A tyrosine stands out on this target's surface: an aromatic side chain on a helix where lysines and an arginine are its close neighbors. A binder here must satisfy both greasy and positively charged groups. The target is a methyltransferase of the FkbM family from Bacteroidota, and the binder is a nanobody. Every structure and every binding outcome described here came from a structure prediction model, and none was measured.

Target sequence: MSLKYFFKKKYNQFRFDLCASENPLYLGFYKYLYKPPKGTLSDFLDQYSKENSPVTFLQIGANDGFIYDPLQKFIKRDNWQGVMLEPQPHVFNTFLTKIHAKRPAIIPVNAALSHKDGKTILYTIGFSKERWATGLSSFDKEVLMQKFRDGTIFKKAAKQGISVPENEKDWIEELEIHTMASSTLLEKFQGKKIDLLAVDTEGFDFEILKMLPLDKMNPKVIIYEEEHFDMDTKNACQSHLESLGYTYHQAGRDVYATKGLDFK
Starting nanobody: QVQLVQSGGGLVQAGGSLRLSCAASVRITSDSSIGWYRQAPGKQRELVADIIGGIMLIYADSGKGRFTISRDNAKNTVYLQMNRLKPEDTAVYYCHAEDFGNDDNEAWGQGTQVTVSS

Computed backbone of the complex, before any changes:
């Protein structure tokens, strides 16, 4: 284990524990001292949250609910309420159920959004459960396999001091996960309006947006990532949201769309 | 993509000092690290120093006690102060940044030569 990796793990565990326990210094920082950079997604969310809290949200692909989570600080600071989906049982049970455990208005769900309630296979890296590996999980085995072939996974594993198995059949694990249809998911809101939708599914975001009845949900804010989209998908996703009355905004790698907001 | 622009470096006599600078195009967050690596001729690139999450400073043994990493948040800039330089410190020095949740979001600076004459 490299020196950097060792301390990175300890640092992230410490921060997670401070957040999950709702440590007063942690909360006090975000309440009184936090100043996001202008023009970022966090800058928009900071203003939006101050004006519209408590925000009701849906987050699909929450992972641990902490590392690079755009919502976590506002959920804690401004008492947001909502539902967070993460299909991987290890990530869900180890992190997502714990990060907001003191907040009964936050409902973690161990499922992926799909067309039907049920079960499906998620393809995962079979030799690590660390964040670098769980973040690469895919519903398409060939997508994950390509990252072995192009050397991406070998490079990532080497940085962590982790050996890639010699036998290719040990590279990928088939993980059975639960799926949930949009209708079943939306029942958890009990008719309450969803103000904000956040999607982070490592390039599957447009498929998720198409599964949701956005015209009926009518959230004021939609957050997703375009970094992994090809140009055709980027254009199709933007056109889809614009056809529903949304205005597109770009903040670095993140994009967000707004409807019915006076925006500065 | 984070852009990292380095400055500093050059030729210095043994026992001398240099300060390397690395300006980042975006703010370094609590979910990332930024630091310095070096690569001497015929050797592998190695960690020199790093700031994890903006607050945890780590140093490799090669420069411990002689090198200091620091940052200026207003300028989004990270510095490596190198004192009591030795010929063994001769290398190309690279600034490096990475995100904790997605290693695909790493960036390297262009590199700067440091040469320590005996």

Numbering runs sequentially along each chain, not by an antibody scheme. The tyrosine is target Y11. Its helix also carries L3, K4, F7, K8, N12 and R15. Nearby lie target Y30, the loop residues I67 and Y68, and the lysines K73, K155, K156 and K159.

In the starting model, binder I52, I55 and M56 in CDR2 and F100 in CDR3 packed against Y11. Acidic binder residues surrounded that core: D31 paired with R15, D50 with K4, E98 with K4 and K8, and E106 with K155 and K159. Each variant below changed the best design so far, beginning with this one.

## E106R

This variant swapped binder E106, in CDR3, for arginine, and was computed to be highly unfavorable. E106 had formed salt bridges with target K155 and K159. The arginine instead placed a positive charge close to K159, so repulsion in place of attraction probably explains the loss. The best design so far kept E106.

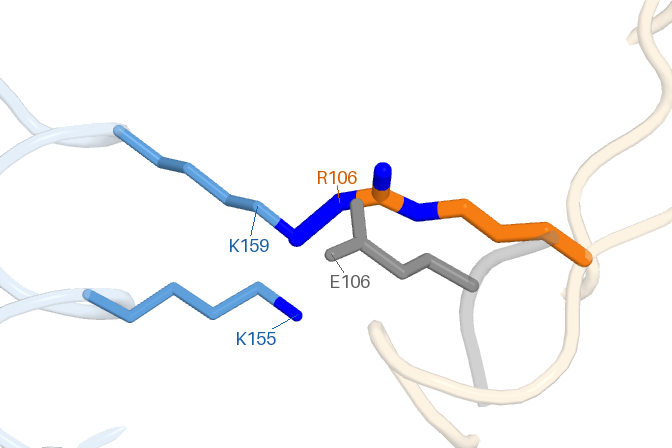
E106R beside target K155 and K159, with the old side chain in gray, the new one in orange and the target's residues in blue. In every panel, a dashed line is a polar contact in that particular model; the description keeps to bonds found in a majority of the models.

## L57K

Here binder L57, in CDR2, became lysine, with no predicted change worth noting. Neither side chain held a steady contact with the target, which probably accounts for the neutral result. Binder E98 did gain a salt bridge with target K159 in the model, but with no predicted benefit overall. The swap was not carried forward.

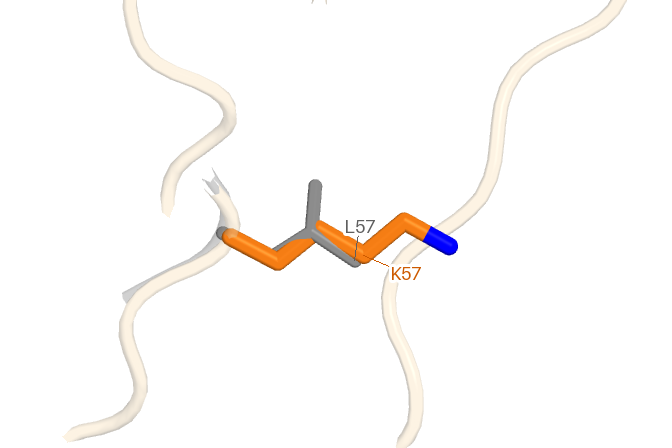
L57K in CDR2, with no target residue close enough to be drawn.

## S32K

Binder S32, in CDR1, was swapped for lysine, a predicted loss. Residue 32 had no steady contact before or after. The changes came around it: binder H96 gained a hydrogen bond to target K4, while binder D31 lost its salt bridge with R15. Adding positive charge near a surface already rich in it may have been the problem. S32 stayed.

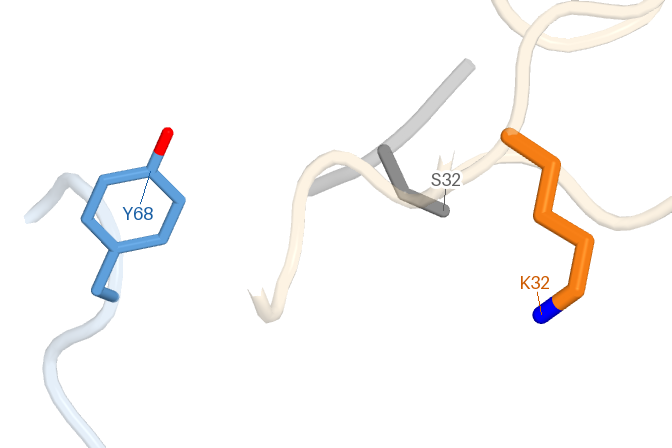
S32K in CDR1, shown with target Y68.

## D31E and Y59F

Two swaps were made together, D31E in CDR1 and Y59F in CDR2, and the pair was computed to be neither favorable nor unfavorable. E31 kept the salt bridge with target R15 that D31 had made. At position 59, tyrosine and phenylalanine alike made only slight contact with target L3. Both swaps preserved the main character of the contacts, which fits the flat result. Neither was kept.

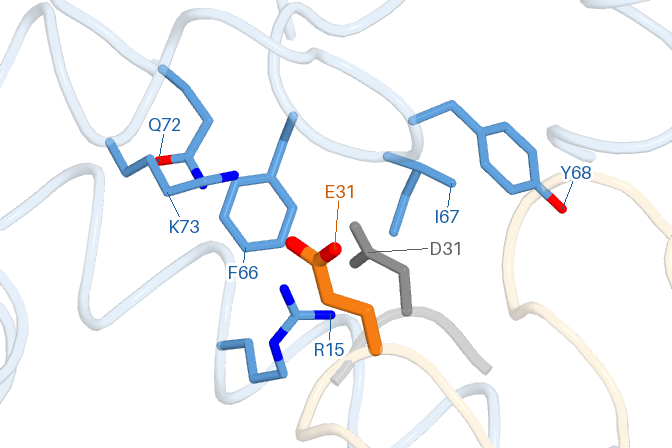
D31E near target R15, Y68 and K73.

## D31E and F100L

D31E returned, this time with F100L in CDR3, and the pair was a predicted gain. E31 now formed salt bridges with both R15 and K73 of the target, where D31 had reached only R15. L100 still packed on K8 and Y11 but gave up the contact that F100 had made with N12. The longer acid may have helped by meeting a second positive charge, yet the two swaps were not separated here, so neither can be credited alone. Both were carried forward in the new best design so far.

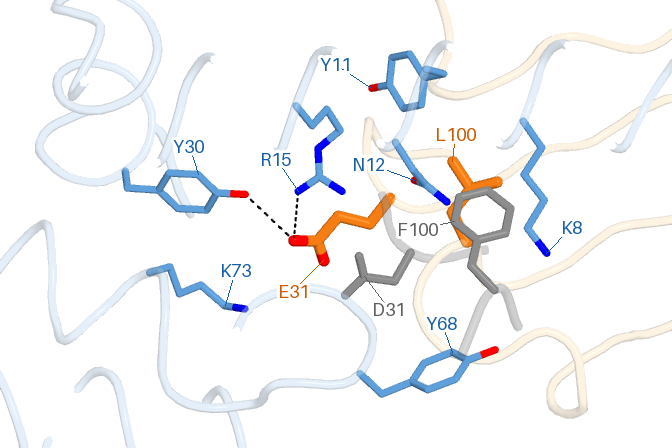
D31E and F100L, with target K8, Y11, R15 and K73 among the residues drawn.

## I52Y

Binder I52, in the middle of CDR2, became tyrosine, and the variant is expected to hurt badly. I52 had packed on target F7, K8 and Y11. With tyrosine there, the model no longer placed the binder reliably, so no new contacts can be described. The larger, partly polar ring may not suit a space that held isoleucine. I52 was retained.

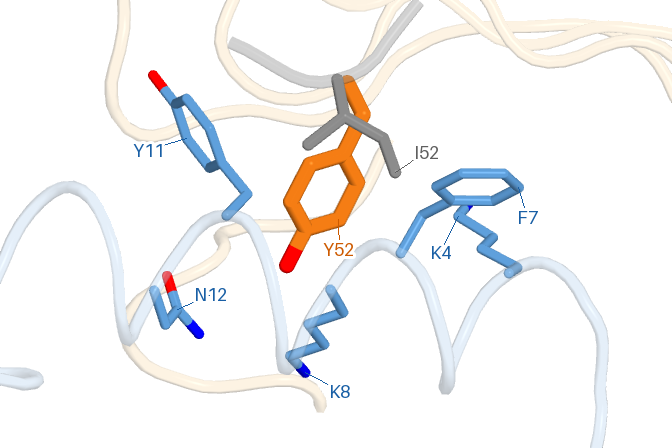
I52Y beside target F7, K8 and Y11.

## E98Y

Binder E98, in CDR3, was swapped for tyrosine, a large predicted loss. The glutamate had paired with target K4 and K8. Tyrosine carries no negative charge to offer those lysines, a likely reason for the setback, although the model gave no dependable placement from which to read the new contacts. E98 remained in the best design so far.

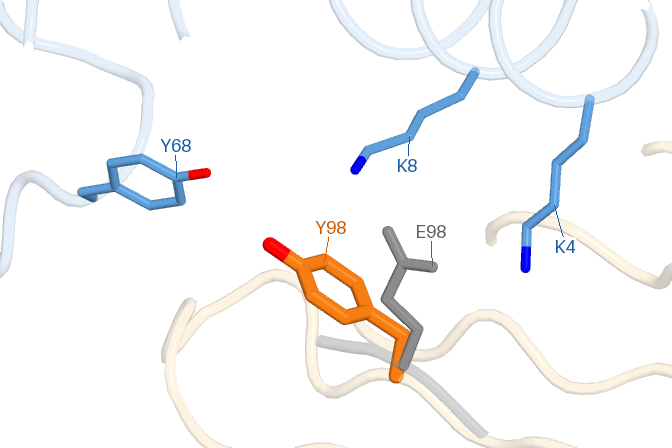
E98Y laid onto the earlier design's pose, with target K4, K8 and Y68.

## N102I

Isoleucine replaced binder N102, in CDR3, and was computed to be unfavorable. N102 had packed on target Y68; I102 did too, and also touched D254. Elsewhere, E98 gained a salt bridge with K159 and D104 packed on Y68, but E31 lost its link to K73 and L100 lost its packing on K8 and Y11. The added local contact probably did not make up for those losses. N102 stayed.

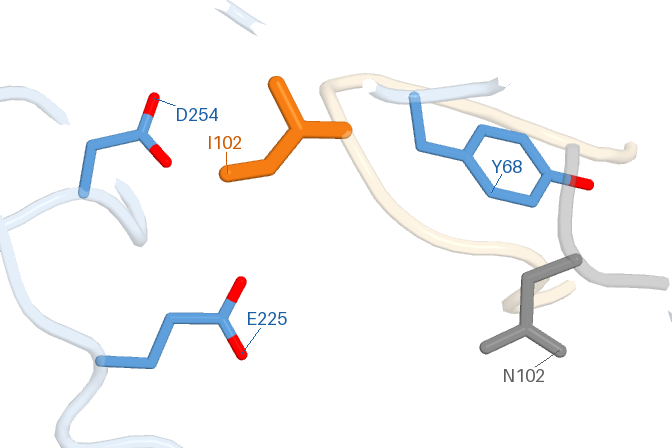
N102I with the old binder laid onto the new pose, near target Y68, E225 and D254.

## D50L and I52V

Two CDR2 residues changed at once, D50 to leucine and I52 to valine, and the pair is expected to hurt severely. D50 had packed on target K4 and formed a salt bridge with it, while I52 had packed on F7, K8 and Y11. The model settled on no reliable arrangement for the variant. Losing the acid opposite K4 is a plausible cause, but this pair cannot show how much each swap contributed. Neither was adopted.

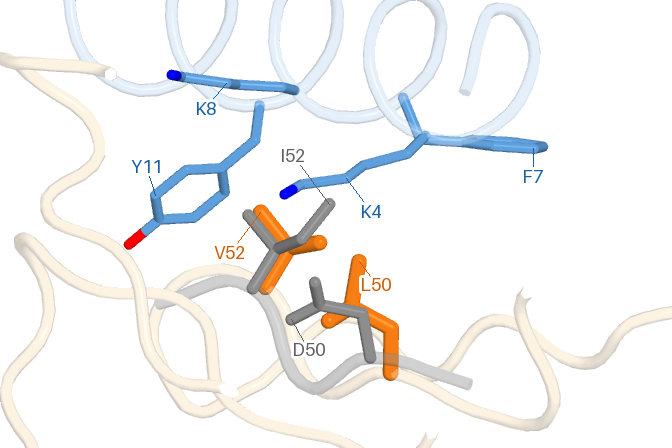
D50L and I52V near target K4, F7, K8 and Y11.

## D50P and D103E

This variant joined D50P in CDR2 to D103E in CDR3, with a large predicted loss. In the best design so far, D50 paired with target K4, while D103 formed a salt bridge with K156 and a backbone hydrogen bond to Y68. No trustworthy placement emerged for the variant. Proline removes the charge at position 50, whereas glutamate keeps it at 103, so the first swap is the likelier culprit, though that remains unproven. Both positions kept aspartate.

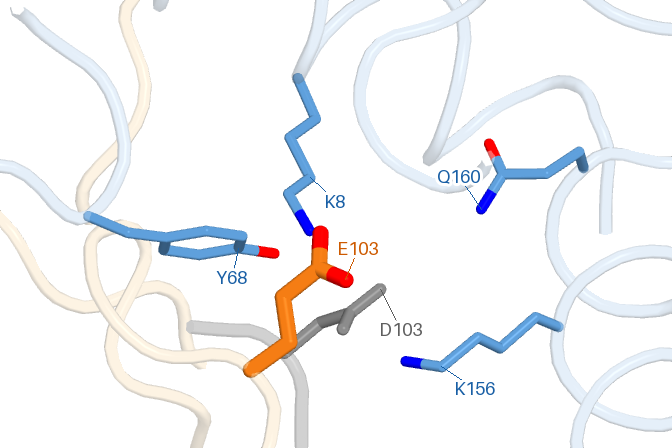
D103E laid onto the earlier design's pose, near target K8, Y68 and K156.

## I52A

Binder I52 was swapped for alanine, and the variant was computed to be strongly unfavorable. Isoleucine had covered parts of target F7, K8 and Y11. Alanine is also nonpolar but much smaller, so it probably left that patch poorly filled. The model again lacked a dependable pose, and I52 was kept.

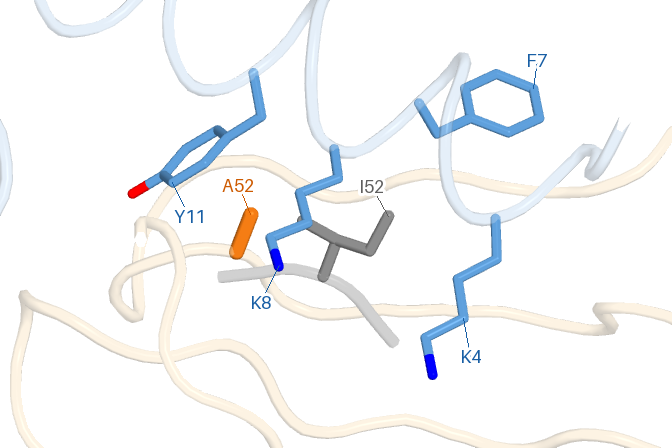
I52A beside target K4, F7, K8 and Y11.

## G101D

Binder G101, in CDR3, became aspartate, a predicted gain. Glycine had made only passing contact with target I67 and Y68. D101 formed a salt bridge with R15, and the backbones of D101 and Y68 shared a hydrogen bond. E31 lost its own salt bridge with R15, so that contact passed from one acid to another. The new acid's attraction to R15 probably contributed to the improvement. G101D joined D31E and F100L in the best design so far.

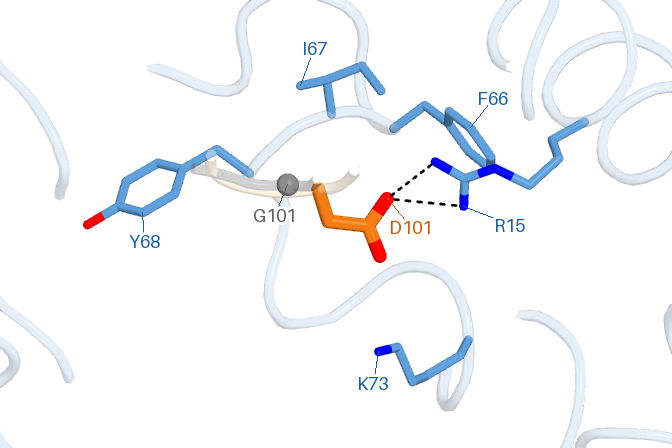
G101D near target R15, I67, Y68 and K73.

## E31F and S32D

Two neighbors in CDR1 changed together, E31 to phenylalanine and S32 to aspartate, and the pair is expected to hurt greatly. E31 had paired with target K73 and had packed on and hydrogen-bonded to Y30; F31 held no steady contact. D32, by contrast, gained packing and a salt bridge with K8. The whole pose shifted, and L100 lost its packing on Y11. One new charge pair apparently could not offset the disruption, but the swaps' separate effects are unknown. Neither was retained.

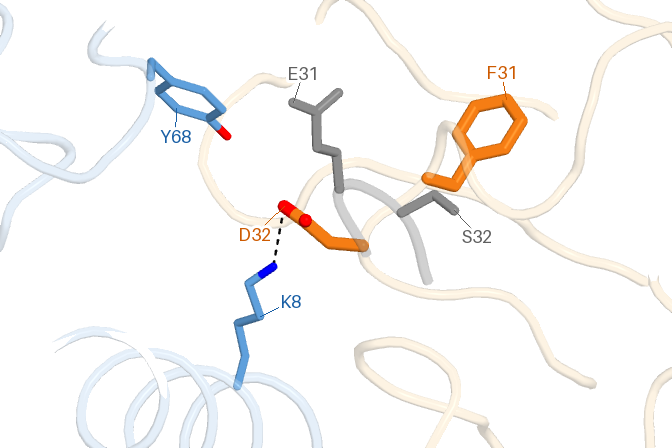
E31F and S32D with the old binder laid onto the new pose, near target K8 and Y68.

## D101W and D104F

Two CDR3 acids gave way to aromatic residues, D101W and D104F, a predicted loss. D101 had formed a salt bridge with target R15; W101 packed on R15 and F66 instead. D104 had paired with K156, which F104 merely packed against. Packing probably did not repay the two lost charge pairs, although the swaps were not tested apart. Both aspartates stayed.

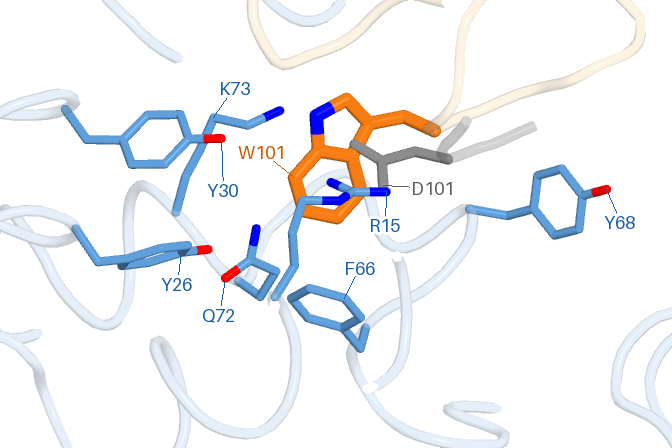
D101W near target R15, Y30, F66 and Y68.

## I52V

Valine alone replaced binder I52, and was computed to be unfavorable. I52 had packed on target F7, K8 and Y11, whereas V52 kept only Y11. Binder I58 moved from K4 to L3, and E106 lost its salt bridge with K155. Valine is slightly smaller than isoleucine, which may explain the thinner packing. I52 remained.

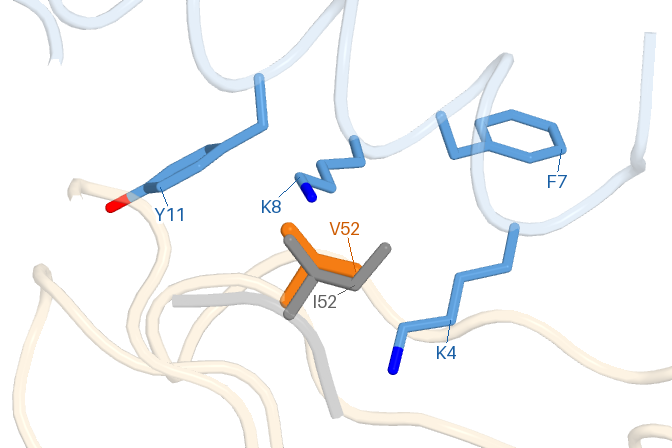
I52V beside target K4, F7, K8 and Y11.

## The best design overall

The best design overall carried D31E, F100L and G101D, and was predicted to bind better than the starting nanobody.

Final nanobody: QVQLVQSGGGLVQAGGSLRLSCAASVRITSESSIGWYRQAPGKQRELVADIIGGIMLIYADSGKGRFTISRDNAKNTVYLQMNRLKPEDTAVYYCHAEDLDNDDNEAWGQGTQVTVSS

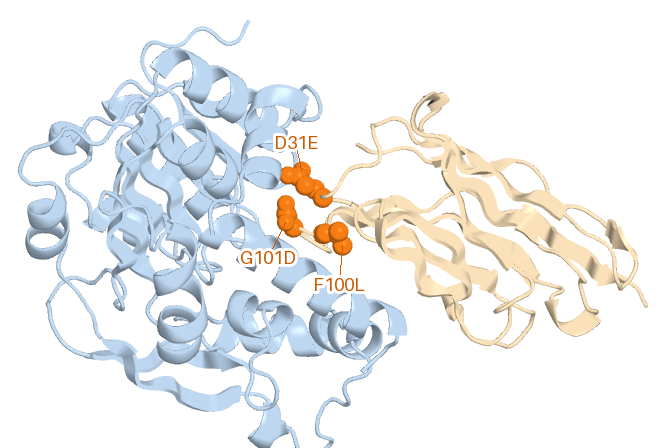
The whole final complex, with the target in pale blue, the binder in pale orange and the side chains that differ from the start as orange spheres.

## What this target wants from a binder

The predictions favor a compact greasy center ringed by acids. At position 52, isoleucine suited F7, K8 and Y11 better than tyrosine, alanine or valine, so both size and shape seem to matter. I55, M56 and I58 add nonpolar contacts but were never varied. Leucine at 100 is favored only as part of a pair with D31E.

Around that center, the predictions favor glutamate at 98 for K4 and K8, and at 106 for K155 and K159. Aspartate at 101 is favored for R15. Aspartates at 50, 103 and 104 face lysines as well, but they were changed only in pairs, so their individual worth is less certain. The same caution applies to glutamate at 31, which meets K73 and Y30.

The predictions advise against placing positive charge at 106 or 32, trading E98 for an aromatic residue, or making N102 greasy. Position 57 appears tolerant of lysine, and position 59 accepted phenylalanine alongside D31E without a predicted penalty.